# Editing a minibinder against NusB

The target was the transcription antitermination protein NusB from Fusobacterium nucleatum subsp. nucleatum.

Target sequence: MNKNFEEQEKKAKGGVRLAREEVFKLVFGVEATESASEELKQAFDIYLQNSEELIGTLNENQLEFLKSSIDGIAKNYDNIKDIIKKNTQNWAYERIGVVERALLIVATYEFIFKNAPIEVIANEIIELAKEYGNEKSYEFVNGILANIEKSKK

Starting minibinder, 81 residues: MSEKEFKKRAKKIKKTIKEILKMEKKIPDPDYKEDMLFAQVMYRPLVAGGPYMKRPGPILDEIEKKLKKVKKMAKEALKEQ

A model of the two together, with the target as the first chain:
Amino acid sequence: MNKNFEEQEKKAKGGVRLAREEVFKLVFGVEATESASEELKQAFDIYLQNSEELIGTLNENQLEFLKSSIDGIAKNYDNIKDIIKKNTQNWAYERIGVVERALLIVATYEFIFKNAPIEVIANEIIELAKEYGNEKSYEFVNGILANIEKSKK
Amino acid sequence: MSEKEFKKRAKKIKKTIKEILKMEKKIPDPDYKEDMLFAQVMYRPLVAGGPYMKRPGPILDEIEKKLKKVKKMAKEALKEQ
Repeated sequence: MNKNFEEQEKKAKGGVRLAREEVFKLVFGVEATESASEELKQAFDIYLQNSEELIGTLNENQLEFLKSSIDGIAKNYDNIKDIIKKNTQNWAYERIGVVERALLIVATYEFIFKNAPIEVIANEIIELAKEYGNEKSYEFVNGILANIEKSKK
Repeated sequence: MSEKEFKKRAKKIKKTIKEILKMEKKIPDPDYKEDMLFAQVMYRPLVAGGPYMKRPGPILDEIEKKLKKVKKMAKEALKEQ
């Protein structure tokens, strides 16, 4: 009956998944090349400018989510990685697979800096891991996210 | 590397990615998802010449190596079906 409410609810709850996937890919690229933190903003901008197949299909809210997320991640990159490192139980960060590092960075950013509900983040990580990782990927990431959640008060 | 050589290699990479993606959808539970993710993500800066491509030769070499491996694995997996 109220079609506008239904579309607004869908857009708010799940409408940014495509944008989150793109954020994940951009972070994967940065981690895979071990780019310096001062190059992150430029790297993200170049990736965006040359992602015509996806960027052309994003609506305004998805594009804003993408741009704000890469900006927030770039500004907080070292802090995000420090949070992850404190919660990996002595695993060397560089020994964590690149897919898992990218998942952790996106998840930690959204949980700590965007205050997103951990249950939503965990579900989104599962979906990304199905596409780009494996069952061990999301089990590992969710374990670390649980540690991060316990350390947040 | 010359601009002509770079563009030729980038064009071939794009074609190879497309060929693999057509085969990949037919293979349940492929082992090469991360290698494909790497190739697809790193392909983007090839066309832009951005910071990731300051020295494009090593990146192109790695993409080509990964794509050759993935293409071989995908073909072998399809034969076993």

The site was largely helical. Target F24, F28, V99 and Y132 formed a nonpolar patch under binder E34, L37, F38 and V41, all on helix 2. Farther along that helix, binder R44 paired with target E22 and rested against target Y47. The following loop placed binder P51 against target I46, and binder Y52 against target G29, V30 and T33.

Every structure and outcome here reflects a computed view of the interface, not a laboratory measurement. Each design was compared with its parent, the best design up to that point. Residues belong to the binder unless marked as the target's.

## Design 1: Positions 34, 41 and 52

The edits were E to N at position 34, V to Y at position 41 and Y to N at position 52, and predicted binding was, in short, far worse. In the parent, E34 touched target F28 and V99, V41 lay against target K25 and F28, and Y52 hydrogen-bonded to the backbone of target V30. The edited binder could not be placed reliably. Crowding at position 41 or removal of the ring at 52 might have contributed, but neither was isolated.

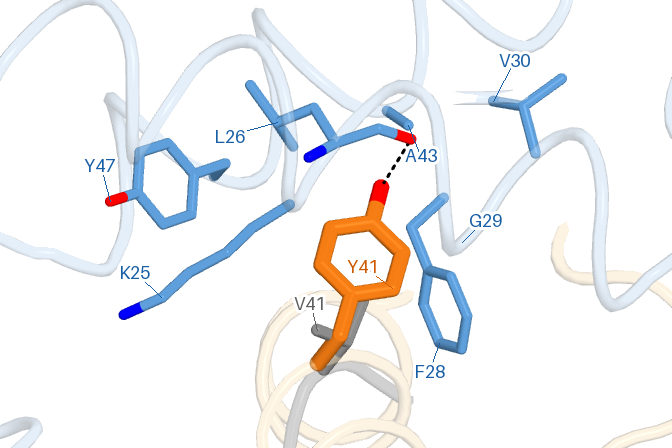
V to Y at position 41, with the old side chain gray, the new one orange and target residues, including K25, F28 and Y47, blue. Here and below, any dashes link polar atoms that lie close in one sampled model; only those that persist from model to model count as bonds in the text.

## Design 2: Position 45

Carrying P to E at position 45, the binder was predicted to bind far better than the parent. The proline had only grazed target I46, and the glutamate only grazed target L26 and A43. Nearby, the A48 backbone gained a hydrogen bond to target N50, and P51 traded target I46 for target E39. Proline lacks the amide hydrogen that a regular helix needs, so its removal probably let the end of helix 2 settle differently. This design became the parent.

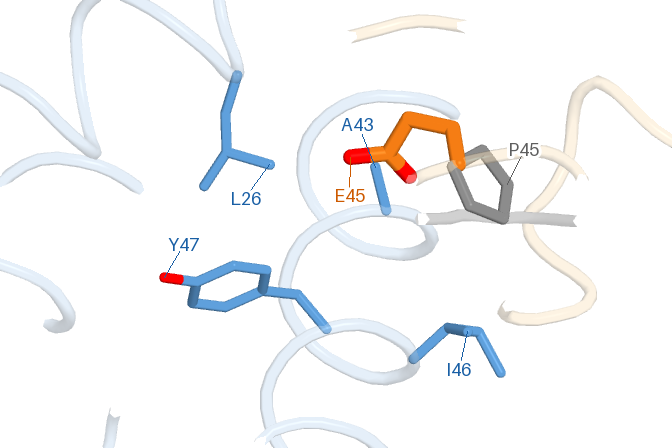
P to E at position 45, near target L26, A43, I46 and Y47.

## Design 3: Position 48

The edit A to I at position 48 was about neutral for predicted binding. Alanine, late in helix 2, had contacted target N50, whereas isoleucine also reached target I46 and Y47. The backbone hydrogen bond to target N50 disappeared, perhaps offsetting the added nonpolar contact. The edit was not kept.

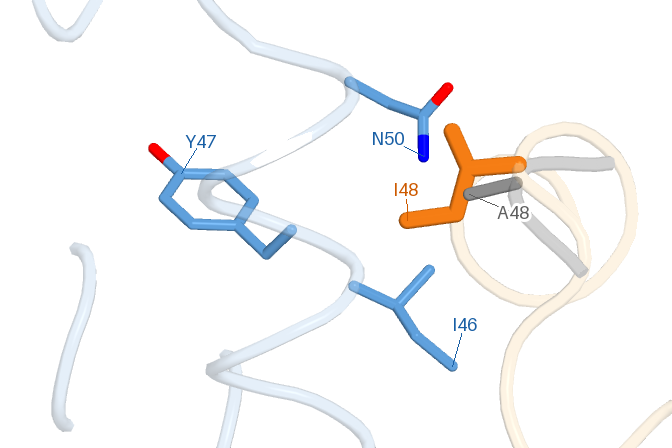
A to I at position 48, near target I46, Y47 and N50.

## Design 4: Positions 37 and 52

For L to M at position 37 with Y to Q at position 52, the computed verdict came to two words: far worse. Methionine preserved leucine's contacts with target F24, F28 and Y132 and added target K25. Glutamine hydrogen-bonded to target T33 in place of tyrosine's bond to the target V30 backbone. Both new side chains were more flexible and may have seated less firmly, although their effects could not be separated.

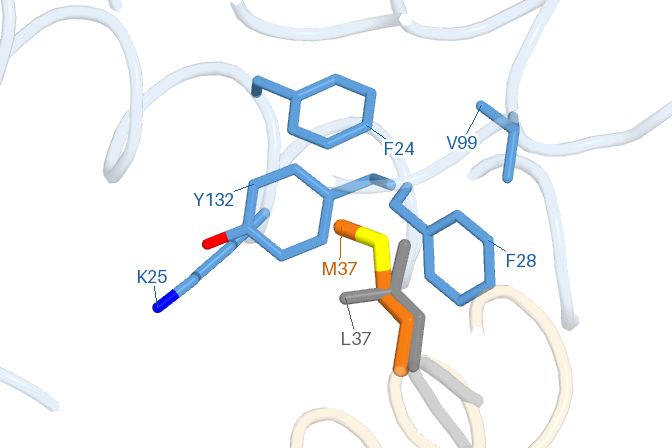
L to M at position 37, among target F24, K25, F28 and Y132.

## Design 5: Positions 28 and 38

With P to D at position 28 and F to Y at position 38, the binder was expected to bind better than the parent. Loop position 28 made no lasting target contact in either form, and tyrosine met target F28 and A32 just as phenylalanine had. The gains lay elsewhere: P30 reached target N134, and K33 hydrogen-bonded to the backbone of target G133. A less constrained loop may have helped, but neither edit was tested alone. Both were carried forward.

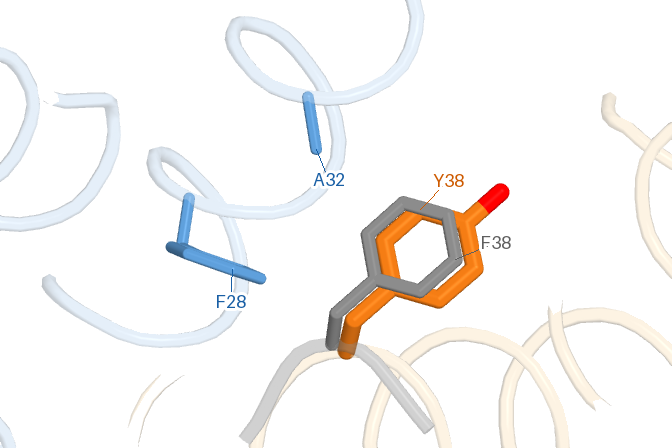
F to Y at position 38, beside target F28 and A32.

## Design 6: Positions 48 and 51

Together, A to V at position 48 and P to Y at position 51 were a large loss for predicted binding. Valine touched target Y47 and S51 but lacked the backbone bond to target N50. Proline had nestled against target E39, Q42 and A43, while tyrosine found no stable partner. Y52 also lost its bond to target V30, suggesting that the loop had shifted.

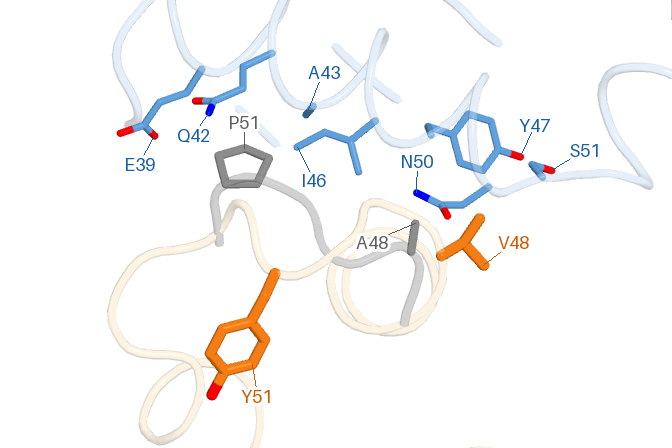
A to V at position 48 and P to Y at position 51, with target E39, Q42, A43, Y47, N50 and S51.

## Design 7: Positions 44, 45 and 48

The edits R to E at position 44, E to F at position 45 and A to S at position 48 could be summed up as far worse in the prediction. Arginine's salt bridge to target E22 and hydrogen bond to target Y47 vanished, and glutamate would tend to repel that former acidic partner. Phenylalanine spread across target L26, G29, V30 and Y47, and serine kept the backbone bond to target N50. The extra packing evidently did not compensate for the combined disruption.

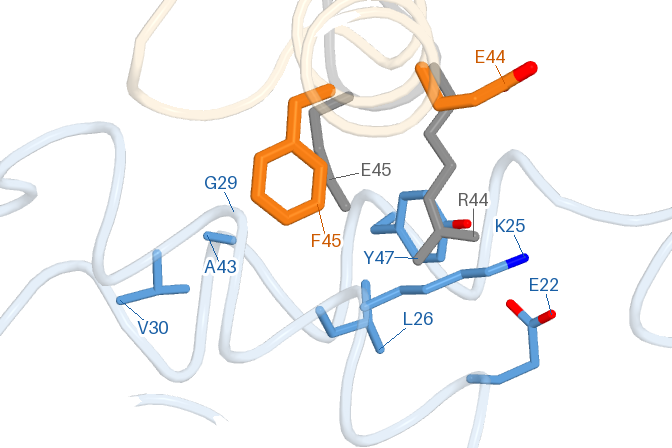
R to E at position 44 and E to F at position 45, with target E22, K25, L26 and Y47.

## Design 8: Positions 45 and 50

Carrying E to L at position 45 and G to F at position 50, the binder was modelled as binding far worse than the parent. Leucine gained contact with target G29 and Y47. Glycine had brushed target I46, but phenylalanine held no contact, and neighboring P51 left target E39 and Q42. Glycine permits turns that other residues resist, so loop strain was one plausible cause.

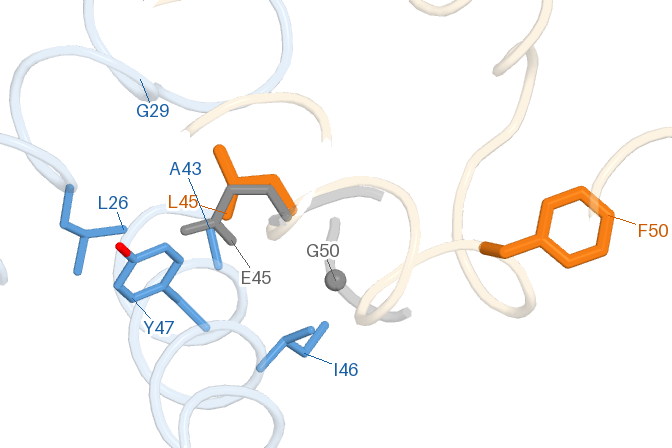
E to L at position 45 and G to F at position 50, with target G29, I46 and Y47.

## Design 9: Positions 33, 48 and 52

The combination of K to H at position 33, A to I at position 48 and Y to N at position 52 was a heavy loss for computed binding. Lysine had hydrogen-bonded to the backbones of target K130 and G133, whereas the shorter histidine merely skimmed target Y132 and G133. Asparagine lost tyrosine's hold on target V30, T33 and E39. Isoleucine covered target I46, Y47, N50 and L54, apparently too little to offset losses at both ends of the interface.

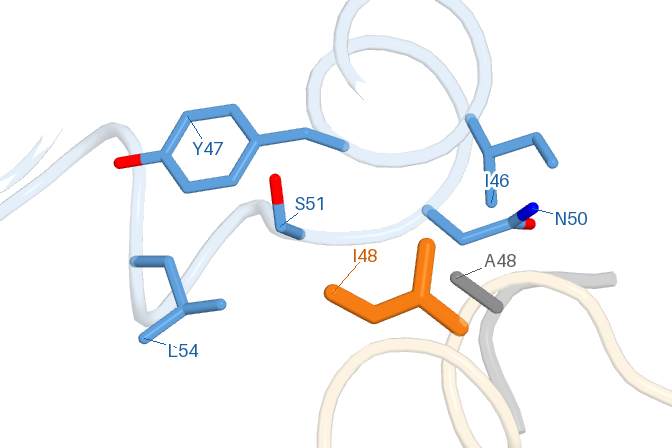
A to I at position 48, near target I46, Y47, N50 and L54.

## Design 10: Positions 38 and 45

With Y to F at position 38 and E to F at position 45, the predicted result was, put briefly, much worse. The ring at position 38 still met target F28 and A32, and F45 pressed against target L26 and A43, which glutamate had scarcely reached. However, V41 left target F28, P30 left target N134, and K33 lost its bond to target K130. Bulk at position 45 may have displaced the helix, though the missing hydroxyl at 38 could also have mattered.

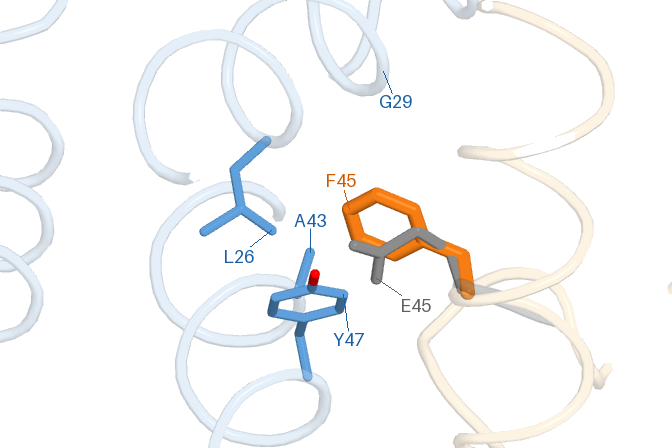
E to F at position 45, near target L26, G29, A43 and Y47.

## Design 11: Positions 48 and 51

Bearing A to S at position 48 and P to L at position 51, the binder was predicted to bind far worse than the parent. Serine retained the backbone bond to target N50. Leucine kept proline's contacts with target E39 and A43 but not target Q42, and P30 left target N134. These modest changes did not explain so large a drop.

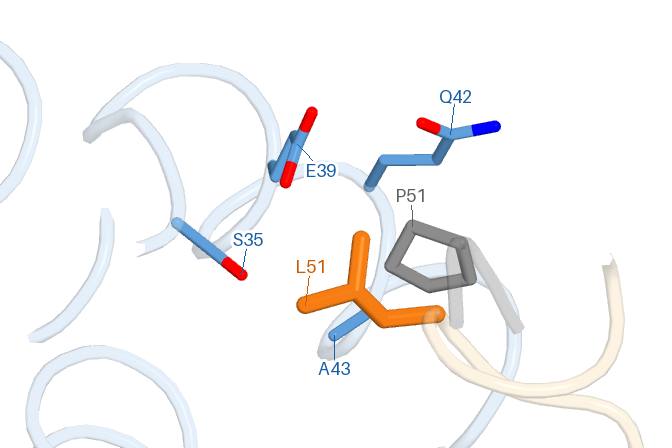
P to L at position 51, near target S35, E39, Q42 and A43.

## Design 12: Positions 47, 48 and 73

Taken together, V to I at position 47, A to I at position 48 and M to E at position 73 were a gain for predicted binding. I48 exchanged alanine's backbone hydrogen bond for packing against target I46, N50 and L54, a largely nonpolar surface suited to isoleucine. R44 also reached target L54. Neither position 47 on helix 2 nor position 73 on helix 3 contacted the target consistently, before or after. Since I48 alone had been neutral in an earlier parent, its contacts could not simply be credited. All three edits were carried forward.

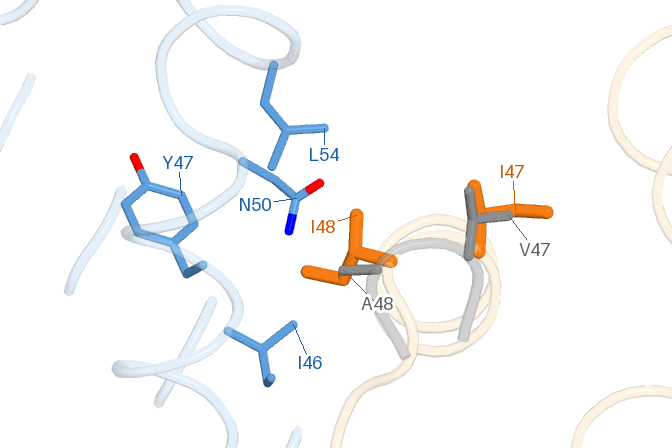
V to I at position 47 and A to I at position 48, with target I46, Y47, N50 and L54.

## Design 13: Position 50

The prediction for G to I at position 50 was, in brief, far worse. Glycine had only brushed target I46, yet with isoleucine no dependable binding arrangement emerged. This single edit supported the inference from design 8 that the loop needed glycine's small size or backbone freedom.

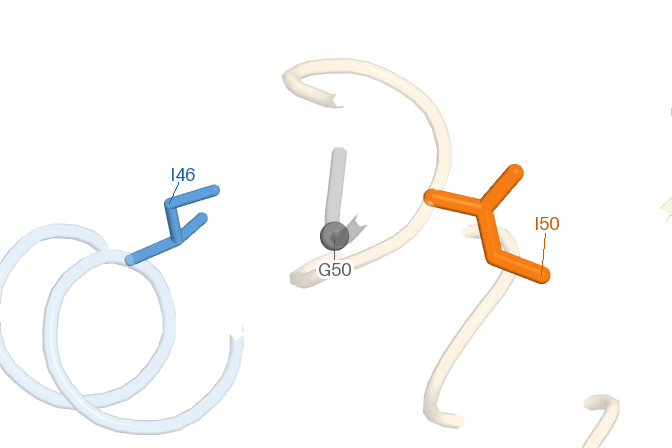
G to I at position 50, beside target I46.

## Design 14: Position 34

Carrying E to V at position 34, the binder was expected to bind worse than the parent. Glutamate had lain against target F28, V98 and V99 and hydrogen-bonded to the backbones of both valines. The new side chain, unable to form such bonds, touched only target V99. Glutamate's reach and bonding apparently outweighed any repulsion from nearby target E100.

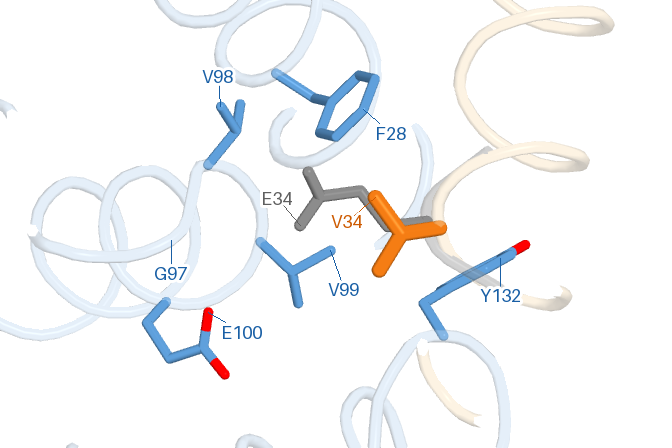
E to V at position 34, near target F28, V98, V99 and E100.

## Design 15: Positions 28, 45 and 48

The reversions D to P at position 28, E to P at position 45 and I to A at position 48 were a large loss for modelled binding. Neither proline kept the faint contacts of the residue it replaced, and alanine reached target N50 but not target I46 or L54. The contacts of P30 with target N134 and K33 with target G133 disappeared. This fitted the idea that these prolines hindered the seating of helix 2, without isolating either.

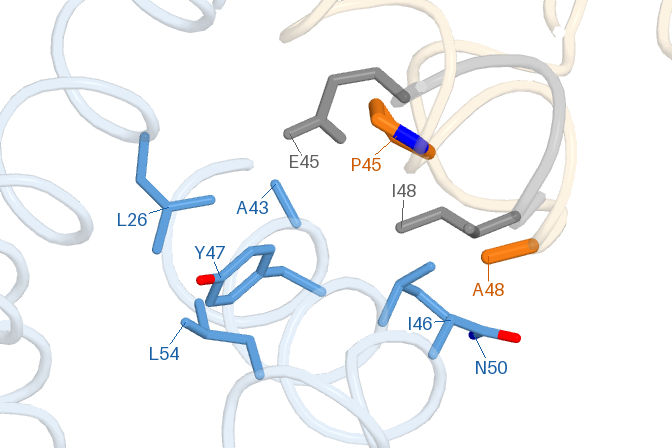
E to P at position 45 and I to A at position 48, with target L26, A43, I46, N50 and L54.

## Design 16: Positions 48 and 51

For I to Y at position 48 with P to K at position 51, the short verdict on predicted binding was much worse. Tyrosine gave up target I46 but reached target E53 and bonded to its backbone. Lysine kept none of proline's contacts, even with the oppositely charged target E39, and Y52 lost its bond to target V30. Every replacement of P51 had accompanied a large loss, suggesting a need for its compact, rigid ring, although position 48 had always changed too.

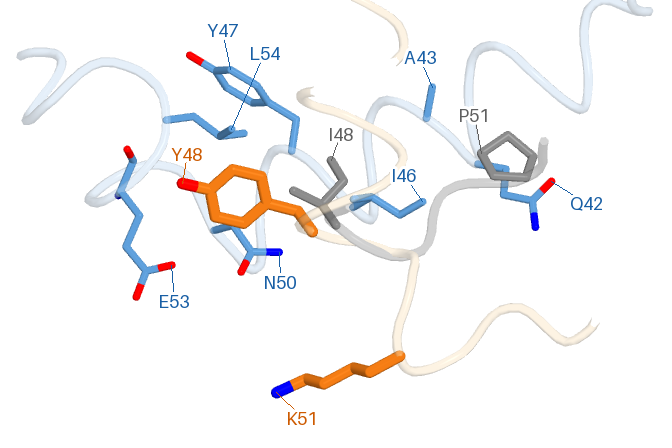
I to Y at position 48 and P to K at position 51, with target Q42, A43, N50, E53 and L54.

## Design 17: Position 47

With I to V at position 47, the binder was computed to bind worse than the parent. Neither residue engaged the target steadily, but I48 lost contact with target N50 and K33 no longer rested against target G133. The reversion isolated a contribution from I47, presumably an indirect one through packing within the binder. Isoleucine was retained.

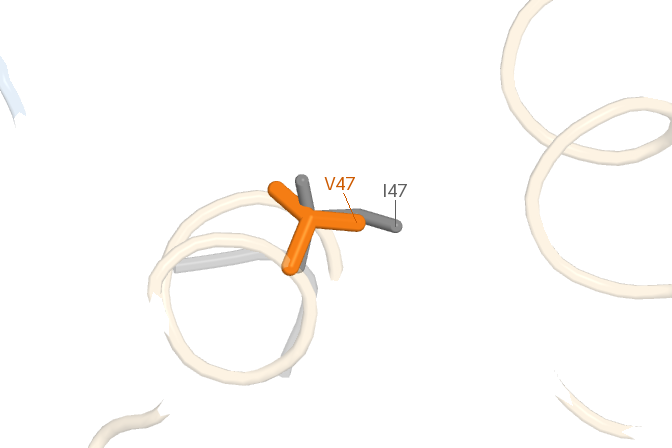
I to V at position 47, with no target residue close enough to be drawn.

## The final design and the target's preferences

Design 12 was the best overall, with a confidently modelled interface and far better predicted binding than the start. It carried P to D at position 28, F to Y at 38, P to E at 45, V to I at 47, A to I at 48 and M to E at 73.

Final sequence: MSEKEFKKRAKKIKKTIKEILKMEKKIDDPDYKEDMLYAQVMYRELIIGGPYMKRPGPILDEIEKKLKKVKKEAKEALKEQ

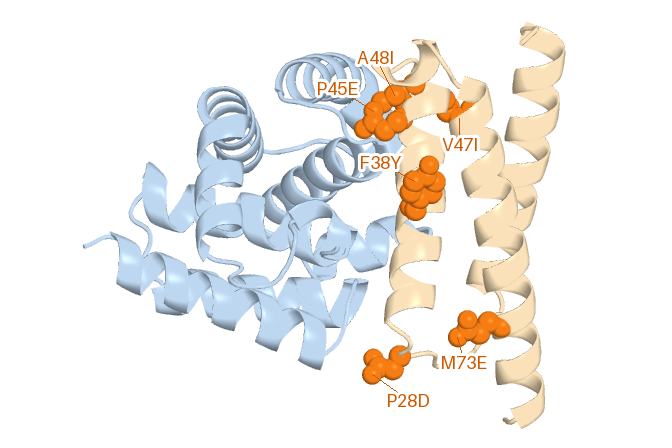
The final complex, with the target pale blue, the binder pale orange and side chains that differ from the start as orange spheres.

The predictions favored a helix with a nonpolar center and long polar side chains on either side. L37, Y38 and V41 covered target F28 and its neighbors, with M42 against target T33. At one end, lysine at 33 and glutamate at 34 reached the target backbone. At the other, arginine at 44 paired with target E22, and isoleucine at 48 covered target I46 and L54. In the following loop, the favored residues were glycine at 50, proline at 51 and, at 52, a tyrosine long enough to bond to the target V30 backbone.

The predictions also favored glutamate over proline at 45 and isoleucine over valine at 47, although these residues made little or no target contact. They disfavored valine at 34 and bulk at 50. On the less direct evidence of combined edits, they also argued against large nonpolar residues at 45, charge reversal at 44, replacing P51, and shorter side chains at 33 or 52.